Side-chain replacements in a minibinder against an enoyl-CoA hydratase/isomerase family protein

The target is an enoyl-CoA hydratase/isomerase family protein from Actinomycetota.

Target sequence: MGGGMSLSCACDMRILGESFKMNAGYLAIGYTGTDMSGSFYLPKIVGYERAFRIMSSPDRWDAETLHSWGFGLEVVPDDEVVAKAVELAHHMCDTTAPMALRLTKESIHAAVDGTSFETQVKMENRNQVLGAVSQDGVIGRAKMNPRNKQDVKDNPEKYQFKNL

Starting minibinder sequence: DDDFAFDFEFPDGDVVPDVIPMNADGRVVANAPSPDEVDDDASIALVSIRPKSEPSPVELMKRLFPESPSLKRLLS

The two are predicted to dock like this:
């Protein structure tokens, strides 16, 4: 589980199947319970105490328990896991300006990486100005203007985000 | 190229999603040709959104931990 636990923590979001289990299995053979950046991410997802408990023994944890601790957005039947994840990915891509989404993710990652409050706010302010003056910002505001509603329906290519 | 994540057809854009299913054995499920052909073996699916120019989560792990036995088993 070690590398898989670390990869799952390094991604932005997780959808759990009902059969999902997680453990720091390397402890049972004398290796550390932390591997591949897992000790960096897991405490930020479930908190220090639960991360310590998970990573300090080879005990297995089920999907329901992990979700109740903040690991995974939801628990679904195993045969719905991939479909739910794809649905989420489509929703994110379909409803957001790409530059705005990228800058949002960078800001969240900076906070996770431990920026100061002042630096974080300055970065947020710069990123918001970049979004507002970008071509995508202009397109987004035009697309949401009620006067353009029919034009958006008739000419959708005019309102496609360009990540500029 | 990242052959260890599903290659789903999404709207063309400069930000791409990664959907990475993992099975009960703790291994990444191999790519399938389409989303409706990928079910049943995964016990968890990982989702990331990234700029097209940046490495996928799997590619990033390969770069950071190139000799990791854990990573090799995960991707085997």
């Amino acid at each position: 589980m070690g590398g898989g636990m670390s990869l799952s923590c390094a991604c932005d979001m997780r959808i759990l199947g009902e059969s999902f289990k997680m453990n720091a299995g390397y402890l049972a053979i004398g290796y550390t319970g932390t591997d591949m950046s897992g000790s960096f991410y897991l405490p930020k997802i479930v908190g220090y105490e639960r991360a310590f408990r998970i990573m300090s023994s080879p005990d297995r944890w089920d999907a329901e328990t992990l979700h109740s601790w903040g690991f995974g957005l939801e628990v679904v039947p195993d045969d719905e896991v991939v479909a739910k994840a794809v649905e989420l990915a489509h929703h994110m891509c379909d409803t957001t300006a790409p530059m705005a989404l990228r800058l949002t993710k960078e800001s969240i990652h900076a906070a996770v990486d431990g920026t100061s409050f002042e630096t974080q706010v300055k970065m947020e302010n710069r990123n918001q100005v970049l979004g507002a003056v970008s071509q995508d910002g202009v397109i987004g505001r035009a697309k949401m203007n009620p006067r353009n509603k029919q034009d958006v329906k008739d000419n959708p290519e005019k309102y496609q985000f360009k990540n500029l | 190229d990242d052959d260890f994540a599903f290659d789903f057809e999404f709207p063309d854009g400069d930000v791409v999603p990664d959907v990475i299913p993992m099975n009960a054995d703790g291994r990444v499920v191999a790519n399938a040709p389409s989303p409706d052909e990928v079910d049943d073996d995964a016990s968890i699916a990982l989702v990331s959104i990234r700029p097209k120019s940046e490495p996928s989560p799997v590619e990033l792990m390969k770069r950071l931990f190139p000799e990791s036995p854990s990573l090799k088993r995960l991707l085997s």

All structures and binding effects described here are inferred by computation rather than measured.

The first step makes the binder replacements Ser43Thr, Ser70Leu and Arg73Met, and predicted binding is essentially unchanged. Thr43, in the binder's third strand, keeps the backbone hydrogen bond to target Gly17 and the packing on Phe20. In the second helix, Leu70 gives up serine's hydrogen bonds to target Tyr26 and Asp35 and rests against these residues and Gly2. Met73 also reaches Tyr26, while binder Ser68 picks up a hydrogen bond to Asp35. Gains and losses may cancel, and the starting design remains the incumbent, the best design so far.

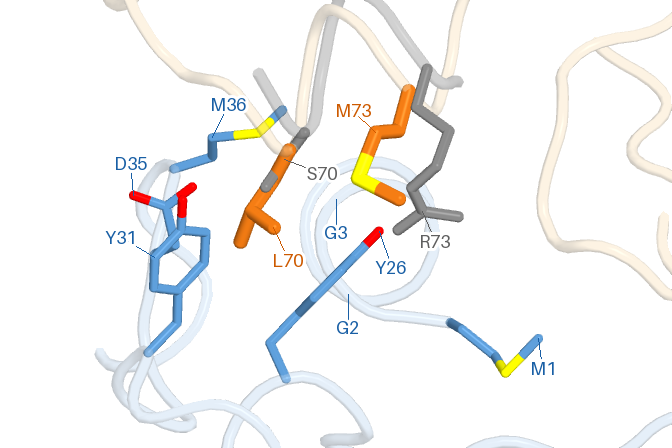
Ser70Leu and Arg73Met near target Tyr26, Asp35 and Met36, with old side chains in gray, new ones in orange and target residues in blue. The close-ups each come from a single predicted structure, whose polar contacts are dashed; the text counts only contacts that most of the models share.

Next comes Ser48Thr, in the third strand, with a neutral predicted effect. Both side chains carry a hydroxyl, and both hydrogen bond to the backbone of target Asp12. Threonine's extra methyl adds some packing on that residue, apparently too little to matter, so the incumbent stays.

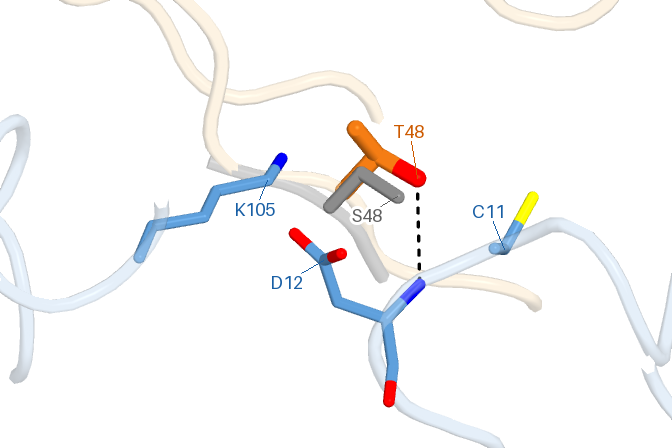
Ser48Thr beside target Cys11, Asp12 and Lys105.

Leu71Ile, in the second helix, leaves the modelled interface about as good as before. Either isomer lies against target Met36, a flexible, greasy side chain that plausibly accommodates both shapes. Binder Leu74 loses touch with target Gly4, and the replacement is not kept.

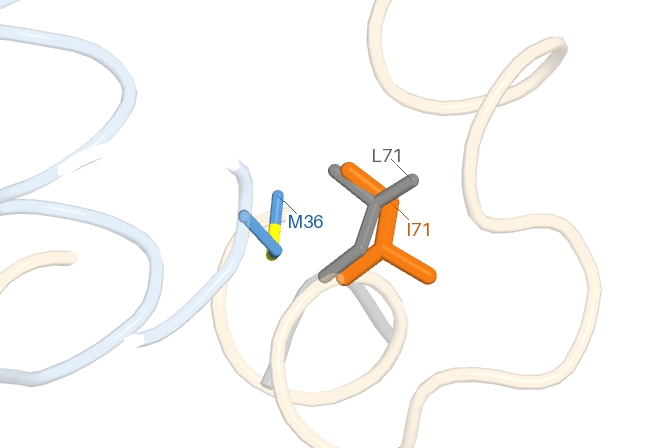
Leu71Ile next to target Met36.

With Ala45Val, in the third strand, there is no predicted gain or loss. The backbone still pairs with target Ile15, and the larger side chain extends from target Val81 to Val82 and Ala85. However, binder Val19 loses its contacts with Ala85 and Val86, which suggests that packing on this target helix is merely redistributed. Alanine is retained.

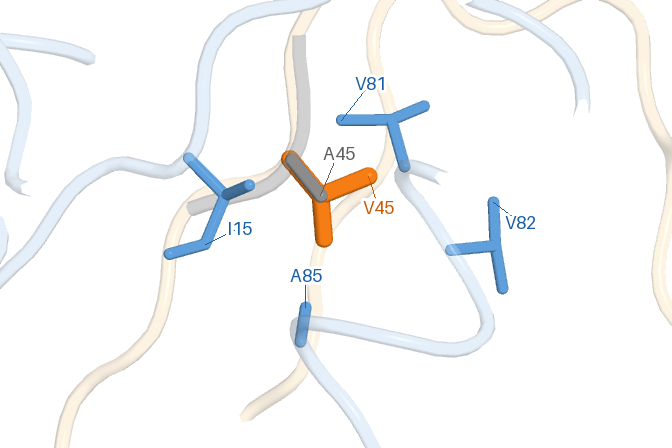
Ala45Val with target Ile15, Val81, Val82 and Ala85.

The combination of Ala45Trp, Ile49Phe and Leu74His is predicted to impair binding. Trp45 touches the same target residues that valine did. Phe49 keeps isoleucine's backbone hydrogen bonds and its packing on target Met92 and Leu101, adding Met13, Ala89 and Cys93. Yet in the second strand, binder Pro17 leaves target Ala89 and Val19 leaves Ala85 and Val86, as though crowded out by the rings. The more polar His74 trades target Gly4 and Leu7 for Met1. Either crowding or that trade could be responsible, and all three replacements are dropped.

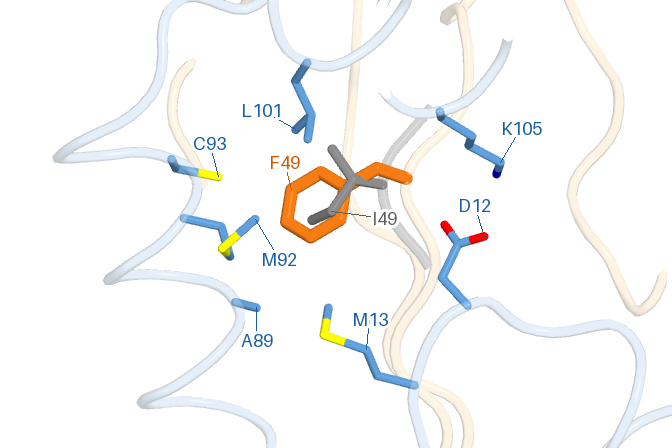
Ile49Phe among target Met13, Ala89, Met92, Cys93 and Leu101.

Phe6Leu makes no appreciable difference to predicted binding. Neither side chain at this first-strand position has a lasting contact with the target, so there is little to gain or lose. The incumbent stands.

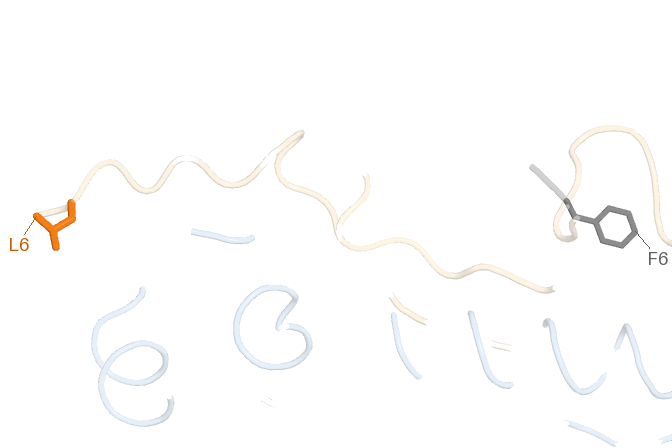
Phe6Leu, with the old binder laid onto the new pose and no target residue near enough to draw.

For Val47Leu, in the middle of the third strand, the predicted effect is negligible. The backbone hydrogen bonds to target Asp12 and Met13 persist, as does packing on Met13 and Leu88. The longer leucine reaches Ala89 in place of Ala85, exchanging one small hydrophobic partner for another. Valine stays.

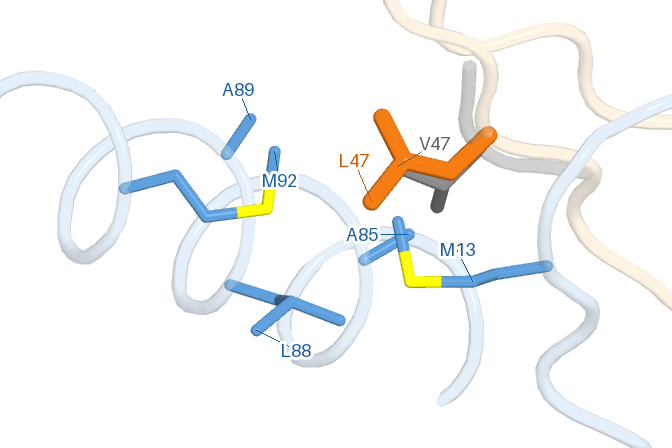
Val47Leu with target Met13, Ala85, Leu88, Ala89 and Met92.

A step combining Arg50Met, Phe65Leu and Ser70Met brings a large predicted loss. In the incumbent, Arg50 only grazes target Lys105, Phe65 rests on Met36 from a binder loop, and Ser70 hydrogen bonds to Tyr26 and Asp35. The variant cannot be placed reliably on the target, so its contacts offer no explanation. Ser70Leu gave up the same hydrogen bonds without a net penalty, so their loss alone is an unconvincing cause. The set is discarded.

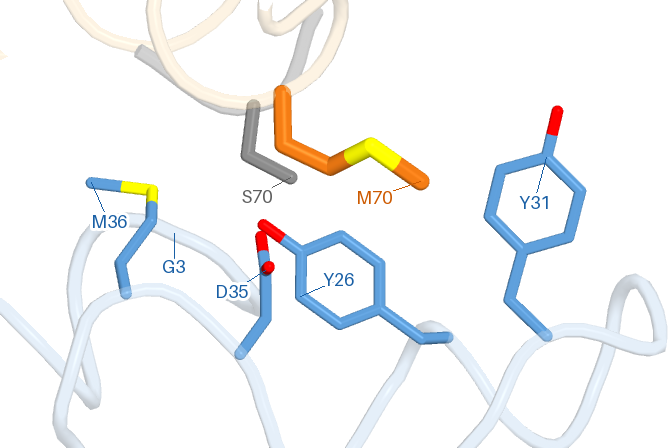
Ser70Met with target Gly3, Tyr26, Tyr31, Asp35 and Met36.

Val15Asn, Val19Arg and Leu46Tyr together are predicted to bind far worse. Originally, Val15 touches target Pro98, Val19 covers Ala85 and Val86, and Leu46 nestles among Leu7, Ser8, Cys11 and Arg14. No trustworthy arrangement of the new complex emerges. Polar or charged groups on hydrophobic patches could be costly, as could a bulky ring in leucine's niche, but these possibilities cannot be separated. The incumbent is unchanged.

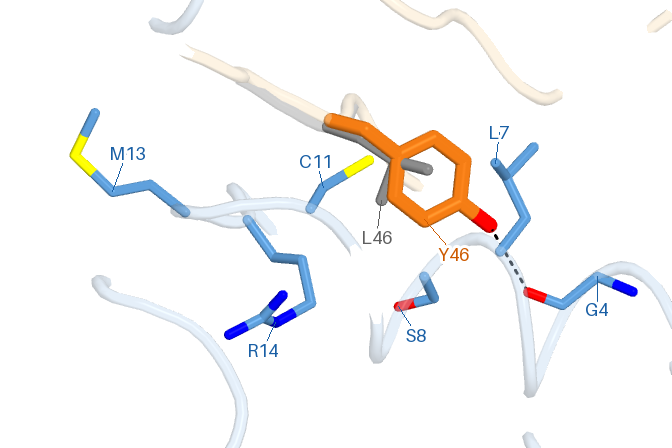
Leu46Tyr with target Leu7, Ser8, Cys11 and Arg14.

Phe8Tyr has a neutral predicted effect. It adds a hydroxyl to a first-strand ring that makes no stable contact with the target before or after, and it is not carried forward.

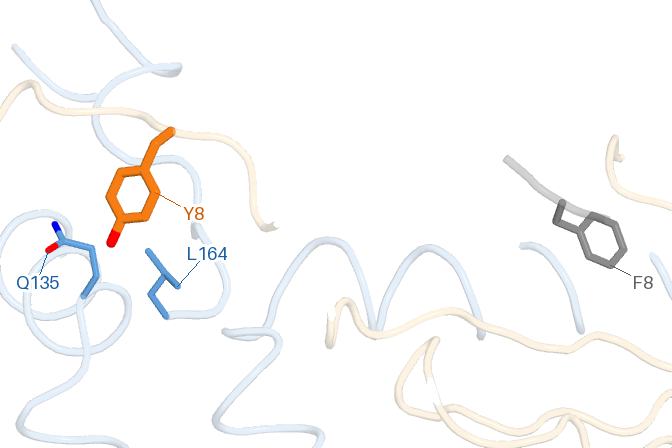
Phe8Tyr, with the old binder laid onto the new pose and target Gln135 and Leu164 drawn.

The next step introduces Val15Leu, Ser43Tyr and Met61Tyr, and the design is predicted to bind about as well as the incumbent. Leu15 spreads from target Pro98 to Cys93, Thr96 and Leu101, and Tyr43 adds a hydrogen bond to the backbone of target Lys21. In the first helix, Tyr61 keeps methionine's partners, target Leu7 and Met36, packs on Ser6 and Ala10, and hydrogen bonds to Ser37 and the backbone of Ser6 and Met36. Binder Ile44 loses target Arg14. The richer contacts do not explain the flat result, although buried polar groups must give up bonds to water, which may offset their new ones. None of these replacements is kept.

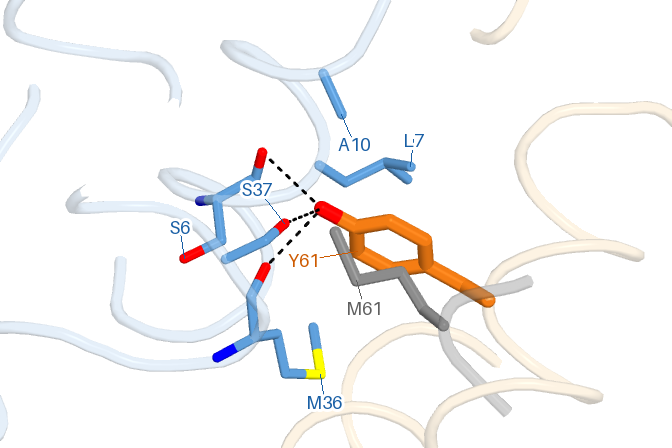
Met61Tyr among target Ser6, Leu7, Ala10, Met36 and Ser37.

Leu60Arg, Arg63Glu and Ser70Phe, made together, are predicted to improve binding. In the first helix, positions 60 and 63 start without firm target contacts; afterwards Arg60 just brushes target Tyr41 and Glu63 remains unengaged. Phe70 exchanges serine's hydrogen bonds for packing on target Tyr26, Tyr31 and Asp35, while binder Leu74 gains target Gly3. An aromatic ring may suit this tyrosine-lined patch better than the leucine or methionine tried earlier. No variant isolates it, however, and the charge changes may contribute. All three replacements enter the new incumbent.

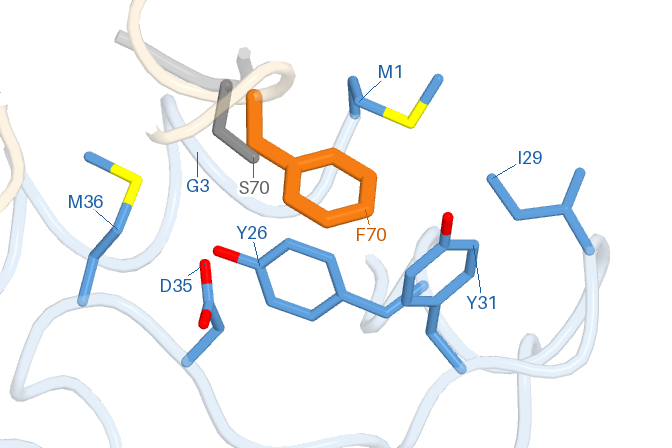
Ser70Phe with target Tyr26, Ile29, Tyr31, Asp35 and Met36.

On this background, Asp12Asn leaves predicted binding much the same. The aspartate, in a binder loop, has no consistent partner in this comparison, and the uncharged asparagine only skims target Lys162 and Asn163. Binder Pro21 slips off target Val82. Aspartate is retained.

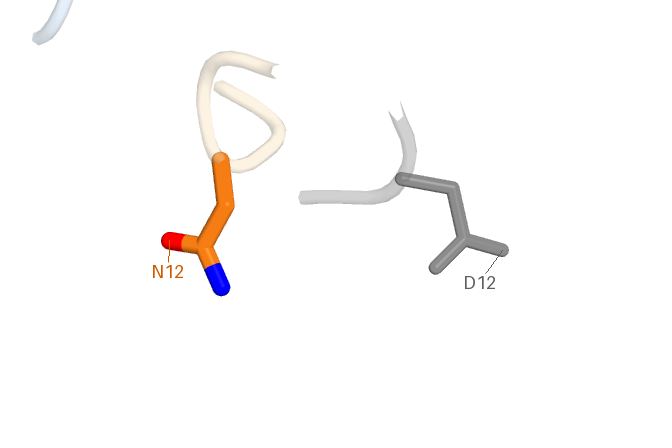
Asp12Asn, with the old binder laid onto the new pose and no target residue within drawing range.

With Phe8Asn, Val38Tyr and Ala42Arg, the modelled interface neither improves nor deteriorates. Position 8 stays clear of the target. The longer Tyr38 and Arg42, both in a loop, settle against target Val82, which their predecessors only grazed. Contact at this margin seems to be worth little, and the incumbent holds.

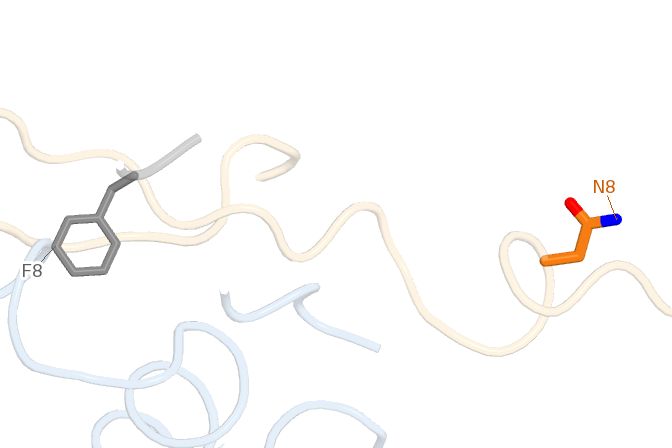
Phe8Asn, with the old binder laid onto the new pose and no target residue close enough to show.

Ala32Val yields no meaningful change in predicted binding. This loop position is out of steady reach of the target with either side chain. Binder Val15 loses a contact with target Arg102, at no evident cost, and the replacement is left behind.

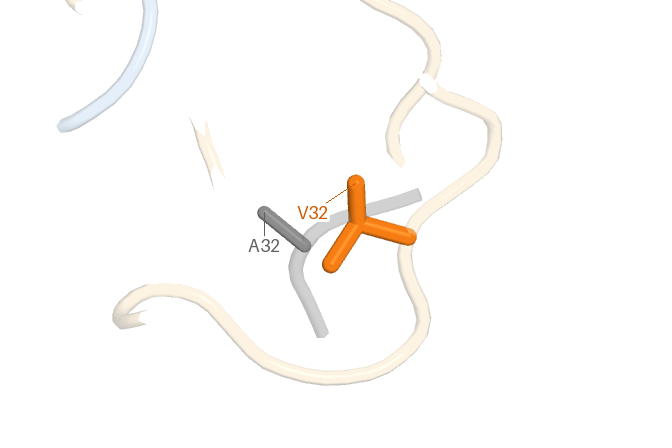
Ala32Val, with the old binder laid onto the new pose and no target residue near enough to appear.

Pro17Val, in the second strand, gives a predicted gain. Proline lies against target Ala89 and Cys93, whereas valine meets Ala89 and Met92. Binder Phe8, previously unengaged, now packs on target Val86, Ala89 and His90, although binder Val19, Pro21 and Pro51 lose target Val86, Val82 and Arg102, respectively. Valine favors strands and supplies the backbone NH that proline lacks, so it may let the sheet settle with the first strand against the target helix. As the only replacement in this step, it earns the credit and joins the incumbent.

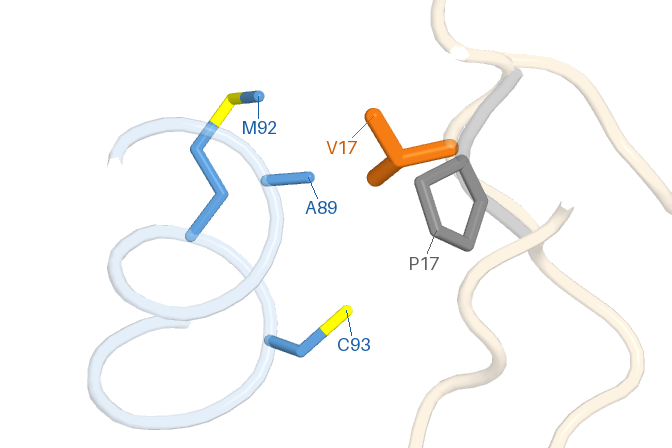
Pro17Val beside target Ala89, Met92 and Cys93.

The best design overall thus carries Pro17Val, Leu60Arg, Arg63Glu and Ser70Phe. It is predicted to bind far better than the starting design, and its interface is modelled with confidence.

Final minibinder sequence: DDDFAFDFEFPDGDVVVDVIPMNADGRVVANAPSPDEVDDDASIALVSIRPKSEPSPVERMKELFPESPFLKRLLS

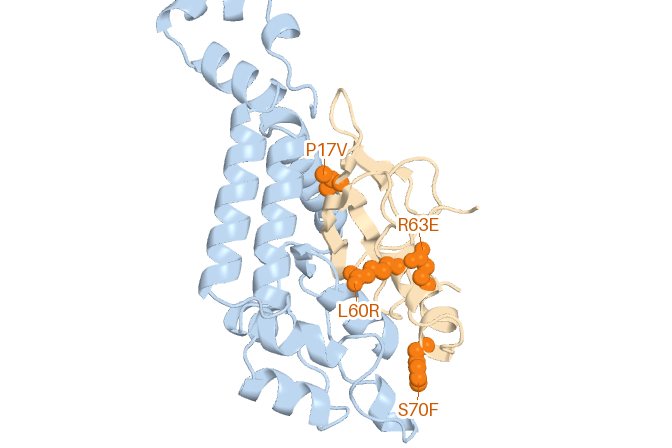
The whole final complex, with the target in pale blue, the binder in pale orange and side chains that differ from the start as orange spheres.

For this target, the predictions favor a binder built around strand pairing. Binder residues 43, 45, 47 and 49 make backbone hydrogen bonds to target Gly17, Ile15, Met13, Asp12 and Lys105. Along that strand, moderately sized hydrophobic side chains suit positions 44, 46, 47 and 49, alanine or valine suffices at 45, and serine or threonine serves at 48.

Beside it, the predictions favor nonpolar cover for the target helix running from Val81 to Cys93 and for nearby Pro98. Valine at binder position 17 is the one individually demonstrated predicted gain. In the final model it works alongside Val15, Val19, Phe8 and Phe10, the last lying across target Met92, Cys93, Thr96, Pro98 and Leu101, while binder Asp12 forms a salt bridge with target Lys162. On the helical side of the binder, Met61, Phe65, Leu71 and Leu74 gather around target Leu7 and Met36. Phe70 faces target Tyr26, Ile29 and Tyr31, and is best kept with Arg60 and Glu63, since they were assessed together.

The combinations to avoid are large rings at 45 and 49 with histidine at 74, polar residues at 15 and 19 with tyrosine at 46, and methionines at 50 and 70 with leucine at 65. Each brings a predicted loss that cannot be assigned to a single member. Replacements at distant positions such as 6 and 32 offer little, and extra contacts alone do not ensure better predicted binding.